Interviewer: The target is a Staphylococcus NUDIX hydrolase: MDGYNLIIIYNKDINKVLMCKRVNEPFYGKYNFCGGKIEKNEKSEKAAYRELSEESNIQKSDVKLEHLTTLFYHMEEYYIDVYVGILNSNTIEIYGDENPLYWISIYEDFFDSKNFAGYGLIGHLLEESKRNFLKE

The starting design is an 80-residue minibinder: SMEEILKIYSKLAKKLNKFGDDDSPKALRAMFNKADDTREELYKLGFSLEEVNEALKEFIKRNPKLSKRLKQVMSPGMSF

A model of the two together, with the target as the first chain:
């Protein structure tokens, strides 16, 4: 089964999350989390740090990633490992790759499918991170 | 057992179908919350991930029309 990841990054003040704005279909013009494919023989946590670095220039020294949940898509035969972390500094320099990056307020309506990819998945994952990672 | 999980999925699918074509933020939130409640129920009942996955595939195969929303919240078309 093919594996993918999604990586939720809170800023140090935990009032914004890092998102990319898609420049390709599907979900053109909508916000998504950083993430990508887990490579053959690559450990899941290693893949999460690699994808984060490739897409944002955030390095392993800038954040401790923790596994939040795994989503299984049985009909499409793939899974998504979801990681979450908090940047350890406000001075970390962020560089986008193909998709431009934005800090988005955690008070946005992440269930609004006009702005956010995944038809509610982004909002669902953020609520889970607040409950199970931030312990709110 | 498979039959117990299929019954649980039938219950969830019926609840989700009440939303019709409503894709508003409030409806999407509610549907994901109901799916999350069902995942928690299955976890507390002690079913393995393999059992849960096989039952989901079987339910969707047997009930394609009833499963439209169930697929949306359990198998979203997320791109990477």
């Amino acid at each position: 089964m093919d594996g993918y990841n999604l990586i939720i990054i809170y800023n140090k003040d935990i009032n914004k999350v890092l998102m990319c704005k898609r420049v390709n279909e599907p979900f053109y013009g909508k916000y998504n989390f950083c993430g990508g494919k887990i490579e053959k023989n690559e450990k899941s946590e290693k893949a999460a740090y690699r994808e984060l670095s490739e897409e944002s220039n955030i390095q392993k020294s800038d954040v401790k990633l923790e596994h939040l949940t795994t989503l299984f898509y049985h009909m499409e035969e793939y899974y998504i490992d979801v990681y979450v972390g908090i940047l350890n500094s406000n001075t970390i320099e962020i560089y986008g790759d193909e998709n431009p990056l934005y800090w988005i307020s955690i008070y946005e309506d992440f269930f609004d499918s006009k702005n956010f990819a995944g038809y509610g998945l982004i909002g669902h994952l953020l609520e889970e991170s607040k409950r199970n990672f931030l312990k709110e | 057992s498979m039959e117990e999980i299929l019954k649980i999925y039938s219950k969830l699918a019926k609840k989700l179908n009440k939303f019709g074509d409503d894709d508003s933020p409030k409806a999407l939130r509610a549907m994901f919350n109901k799916a999350d409640d069902t995942r928690e129920e299955l976890y507390k009942l002690g079913f393995s991930l393999e059992e849960v996955n096989e039952a989901l595939k079987e339910f969707i195969k047997r009930n394609p029309k009833l499963s439209k929303r169930l697929k949306q919240v359990m198998s979203p078309g997320m791109s990477f």

How does it sit?

Designer: The binder's second helix lies against target Phe111, Gly120 and His124, with its Arg29 forming salt bridges to target Asp109 and Glu127. The third and fourth helices meet the target's Phe72 to Met75 stretch. All structures and binding outcomes here are computed, not measured.

Interviewer: For the first round, suppose the binder takes phenylalanine 32 to tyrosine and isoleucine 60 to leucine. An upgrade?

Designer: Yes, a predicted upgrade, making this the incumbent, the design to beat. Position 32 still packs against target Gly120, Leu121 and His124, and position 60 against Met75. The pose shifts, but the contacts don't explain the gain.

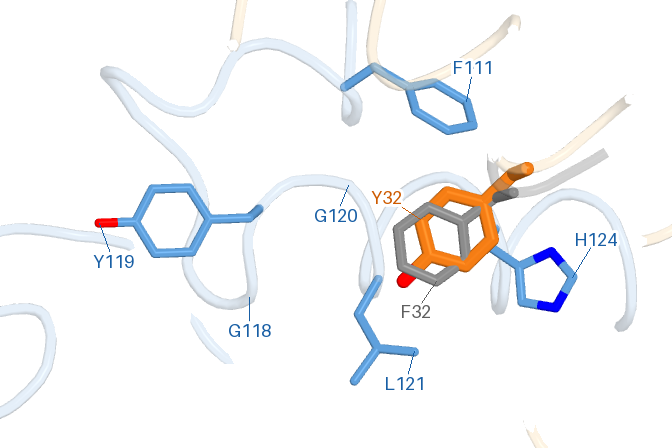
Phenylalanine 32 to tyrosine near target Gly120, Leu121 and His124, with the old side chain gray, the new orange and target residues blue. The close-ups each come from a single predicted structure, whose polar contacts are dashed; some don't hold up in repeat predictions, and the text doesn't count them.

Interviewer: Do aspartate 36 to arginine, asparagine 53 to glutamine and glutamine 72 to glutamate gain affinity?

Designer: Yes, predicted affinity improves, and all three carry forward. Gln53 packs on target Phe72 and Glu72 on target Tyr73, where their predecessors made little contact. Arg36 sits near the target's like-charged Arg131, which gains a salt bridge from binder Glu40. No substitution can take sole credit.

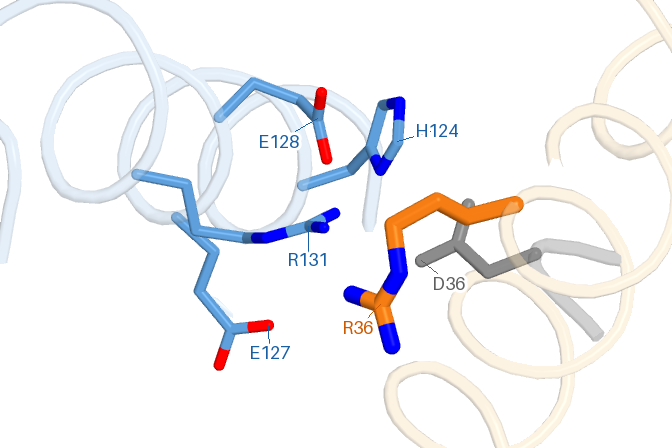
Aspartate 36 to arginine near target Glu127, Glu128 and Arg131.

Interviewer: Up, down or flat: arginine 36 to aspartate, leucine 60 to isoleucine and leucine 66 to glutamate?

Designer: Sharply down in the prediction. Position 60 keeps target Met75 and position 66 stays off the interface, but the pose moves and Glu40 loses target Arg131. Asp36 may be unwelcome near the target's Glu127 and Glu128.

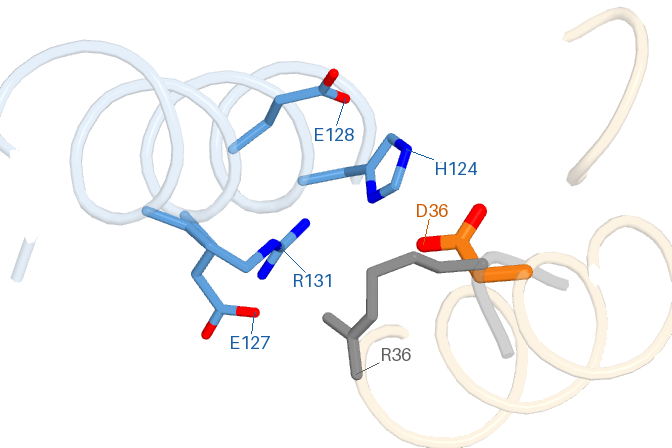
Arginine 36 to aspartate near target Glu127, Glu128 and Arg131.

Interviewer: Would swapping serine 79 to arginine be an upgrade?

Designer: No, more of a predicted wash, so the incumbent stays. This loop residue gives up a hydrogen bond to target Leu68's backbone, while Gln53 picks up target His74, perhaps compensating.

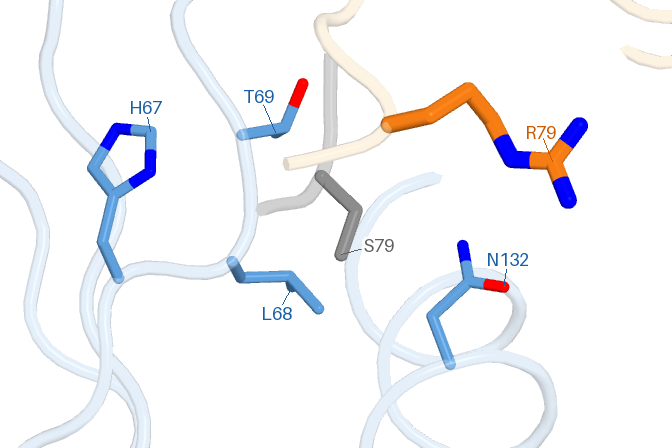
Serine 79 to arginine near target Leu68 and Asn132.

Interviewer: Is leucine 28 to tryptophan a gain-of-affinity substitution?

Designer: No, it reduces predicted affinity. Leucine, on the second helix, packs against target Tyr119 and Gly120. Tryptophan keeps only Tyr119, and neighbouring Arg29 loses target Asp109. The large ring probably fits poorly.

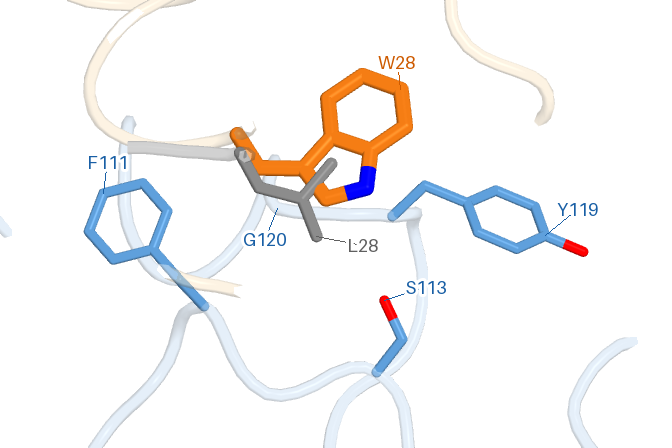
Leucine 28 to tryptophan near target Tyr119 and Gly120.

Interviewer: Which way does binding go with leucine 28 to glutamine, arginine 29 to isoleucine and glutamate 72 to leucine?

Designer: Far down, as modelled, with no reliable placement of the binder. The old residues supplied hydrophobic packing, salt bridges and contact with target Tyr73, but I can't say which matters most.

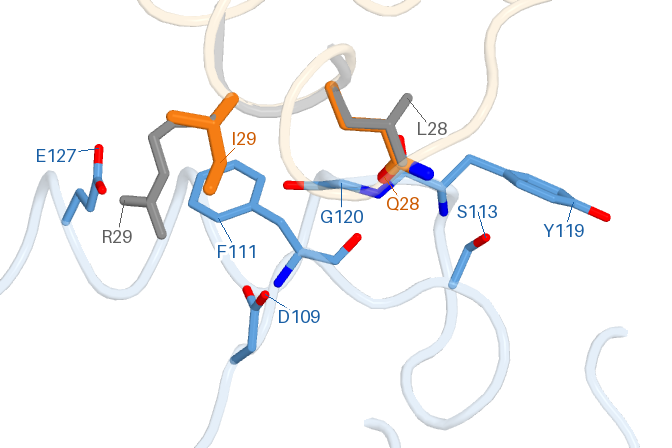
Arginine 29 to isoleucine and leucine 28 to glutamine, overlaid on the earlier pose near target Asp109, Tyr119 and Glu127.

Interviewer: Suppose we take arginine 36 to threonine, glutamine 53 to methionine and glycine 77 to serine. An upgrade?

Designer: No, a predicted downgrade. Met53 adds target His74 to its packing, but Thr36 and Ser77 only graze the target, and binder Lys61 leaves target Met75. The cause isn't isolated.

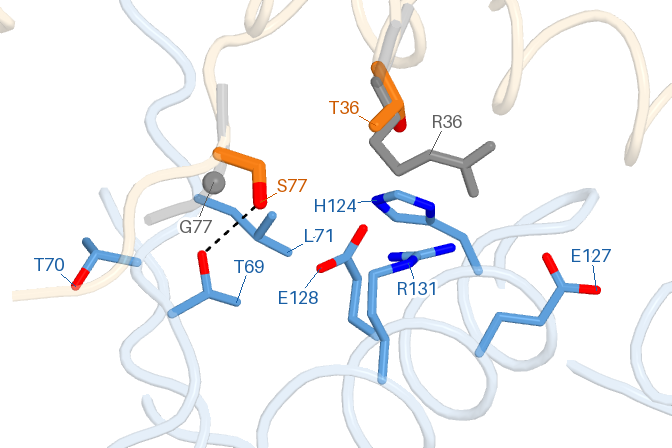
Glycine 77 to serine and arginine 36 to threonine near target Thr70 and Glu128.

Interviewer: Do arginine 36 to aspartate and serine 75 to leucine gain affinity?

Designer: No, predicted affinity falls steeply. Ser75 hydrogen-bonds to target Phe72's backbone, which leucine's side chain cannot do, and packing on Tyr73 goes too. As before with Asp36, the pose shifts and Glu40 loses its salt bridge.

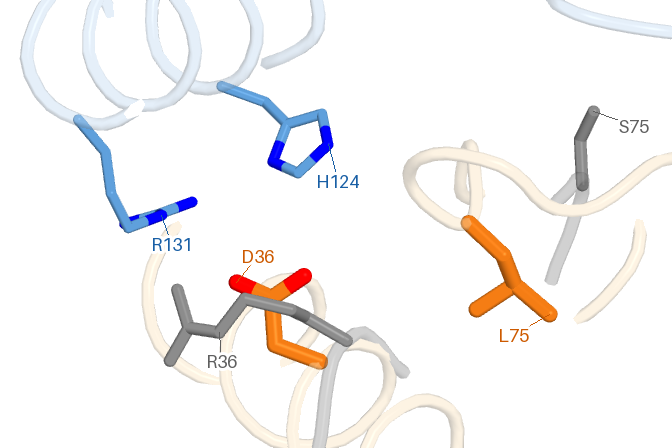
Serine 75 to leucine and arginine 36 to aspartate, with the old binder overlaid on the new pose and target His124 and Arg131 drawn.

Interviewer: Up, down or flat for arginine 29 to lysine?

Designer: Down, by a large predicted margin. Lysine keeps target Phe111 and Glu127 but drops Asp109, and the pose shifts. Charge alone seems insufficient: arginine's longer, forked end can probably span both acids.

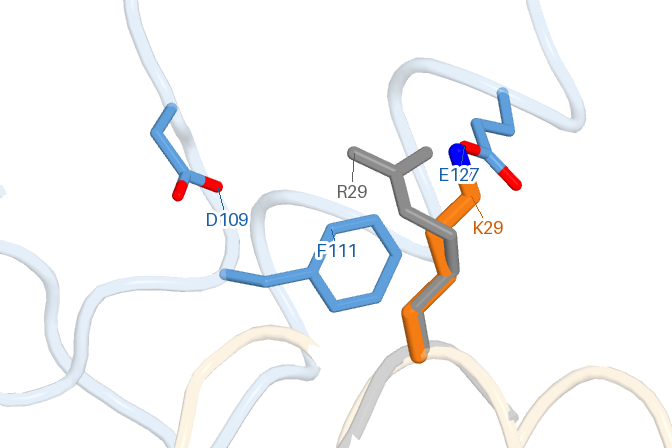
Arginine 29 to lysine near target Asp109, Phe111 and Glu127.

Interviewer: Would leucine 28 to tyrosine, arginine 36 to lysine and glutamine 53 to methionine be an upgrade?

Designer: No, a large predicted downgrade. All three keep their predecessors' target neighbours, although Lys61 comes off target Met75. The contacts leave a drop this size unexplained.

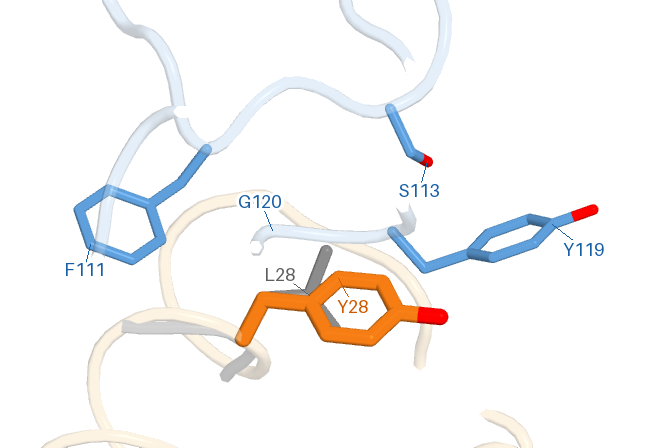
Leucine 28 to tyrosine near target Tyr119 and Gly120.

Interviewer: Is proline 76 to valine a gain-of-affinity substitution?

Designer: Yes, predicted affinity improves, giving a new incumbent. Proline only brushed the target, whereas valine, on the fourth helix, packs against its Leu71, Leu121 and His124. The branched hydrophobic group probably fills that patch better. Ser75 and Ser79 lose their previous hydrogen bonds, but Tyr32 reaches target Phe111 and Arg39 pairs with target Glu128.

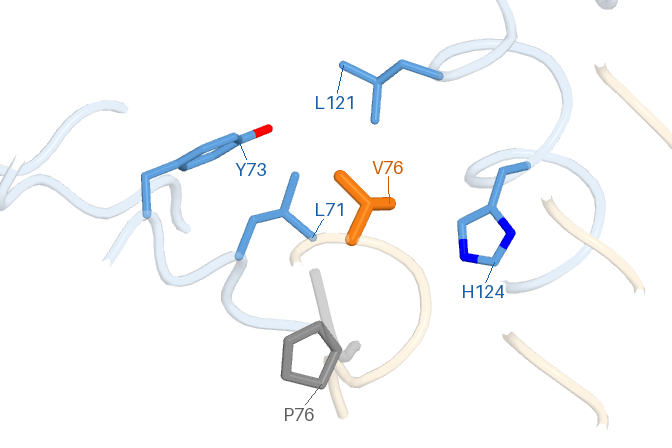
Proline 76 to valine near target Leu71, Leu121 and His124, with the old binder overlaid on the new pose.

Interviewer: Up, down or flat for leucine 56 to valine?

Designer: Far down in the model. Leucine reaches from the third helix to target His74, and valine seems too short to do so. The new Tyr32 and Arg39 contacts vanish as well.

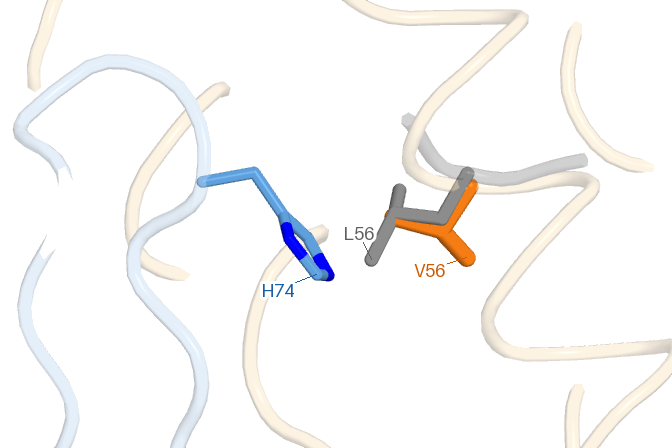
Leucine 56 to valine near target His74.

Interviewer: Suppose we swap lysine 61 to glutamate and serine 75 to threonine. An upgrade?

Designer: No, a predicted wash, so neither is kept. Glu61 packs on target Met75 and Thr75 on target Tyr73, where the old residues had only glancing contact. Extra contacts need not mean better predicted binding.

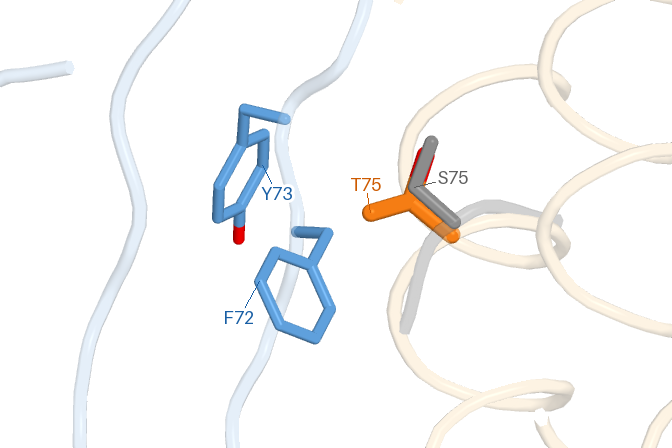
Serine 75 to threonine near target Phe72 and Tyr73.

Interviewer: Do arginine 29 to phenylalanine, arginine 36 to tyrosine and glutamate 72 to tyrosine gain affinity?

Designer: No, they reduce predicted affinity. Tyr72 adds contacts with target Gly118 and Leu121. But Arg29's salt bridges go, as do those Arg36 makes in the incumbent with target Glu127 and Glu128. Aromatic packing apparently can't replace that charge pairing.

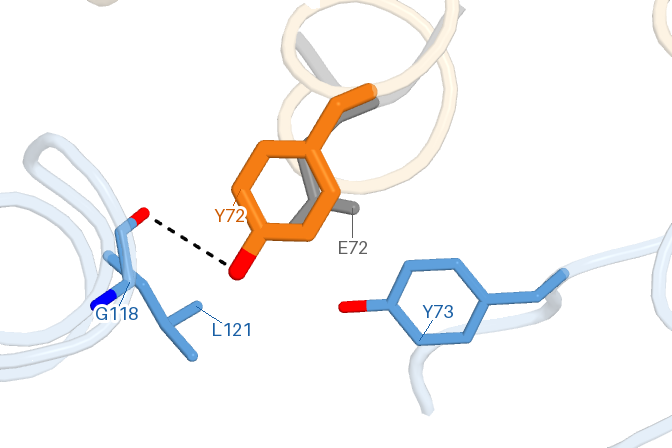
Glutamate 72 to tyrosine near target Tyr73, Gly118 and Leu121.

Interviewer: Which way for glutamate 40 to methionine, leucine 60 to isoleucine and valine 76 to threonine?

Designer: Steeply down, as predicted by the model. Ile60 keeps target Met75, but neutral Met40 loses target Arg131. Polar Thr76 hydrogen-bonds to target His124 and abandons Leu71 and Leu121. The pose shifts, and either loss could contribute.

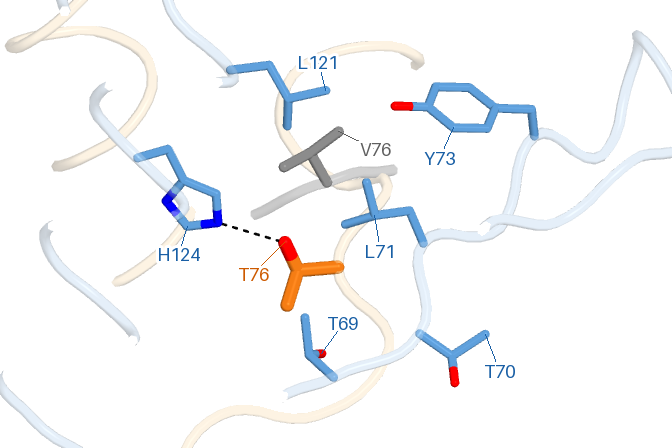
Valine 76 to threonine near target Leu71, Leu121 and His124.

Interviewer: Would serine 79 to glutamate be an upgrade?

Designer: No, a predicted downgrade. Serine now hydrogen-bonds to target Thr70's backbone and packs on Leu71. Glutamate does neither, and Val76 loses target Leu121. Since arginine was tolerated in an earlier incumbent, size alone may not be the problem.

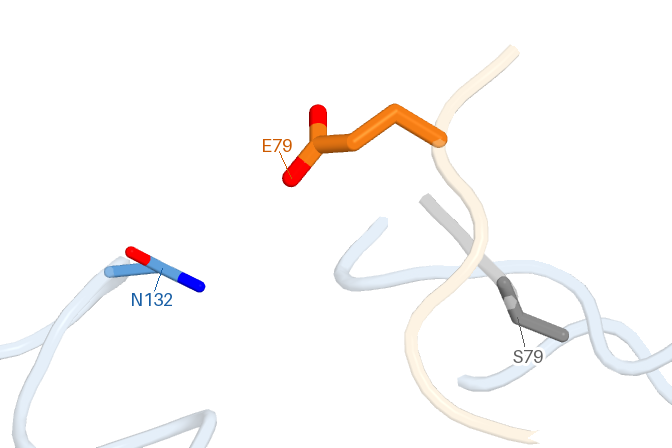
Serine 79 to glutamate near target Asn132, with the old binder overlaid on the new pose.

Interviewer: Do leucine 28 to alanine and leucine 56 to phenylalanine gain affinity?

Designer: No, predicted affinity drops. Ala28 trades target Tyr119 and Gly120 for Phe111, and Phe56 loses target His74. With valine also missing that contact, shape probably matters at position 56 as well as length.

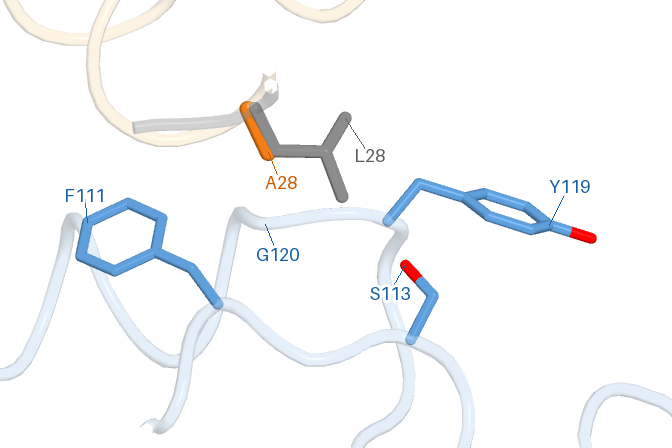
Leucine 28 to alanine near target Phe111, Tyr119 and Gly120.

Interviewer: Which design comes out best overall?

Designer: The one carrying Tyr32, Arg36, Gln53, Leu60, Glu72 and Val76. It has a confidently modelled interface and is predicted to bind far better than the start: SMEEILKIYSKLAKKLNKFGDDDSPKALRAMYNKARDTREELYKLGFSLEEVQEALKEFLKRNPKLSKRLKEVMSVGMSF

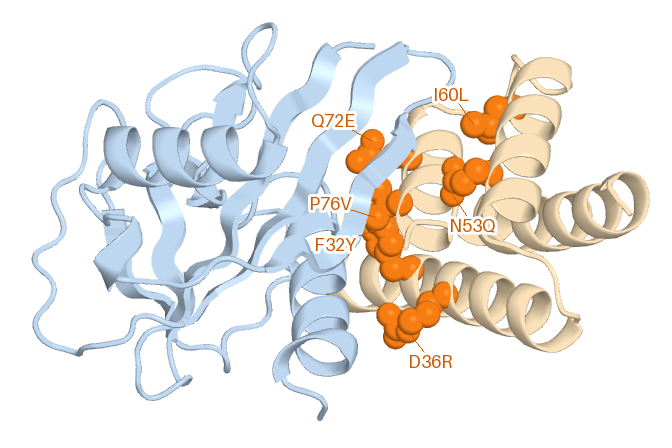
The final complex, with the target pale blue, the binder pale orange and side chains that differ from the start as orange spheres.

Interviewer: What does this target want from a binder?

Designer: The predictions favor arginine at binder position 29, spanning target Asp109 and Glu127, and well-fitted hydrophobic side chains: Leu28 on target Tyr119 and Gly120, Leu56 on His74, and Val76 against Leu71 and Leu121. Single substitutions support each of these.

With less direct evidence, they favor Arg36 and Arg39 facing the target's glutamates, Glu40 facing its Arg131, and Tyr32, Gln53, Leu60 and Glu72 completing the packing. They argue against lysine at 29, bulky rings at 28, shortening 56, and acids at 36 or 79.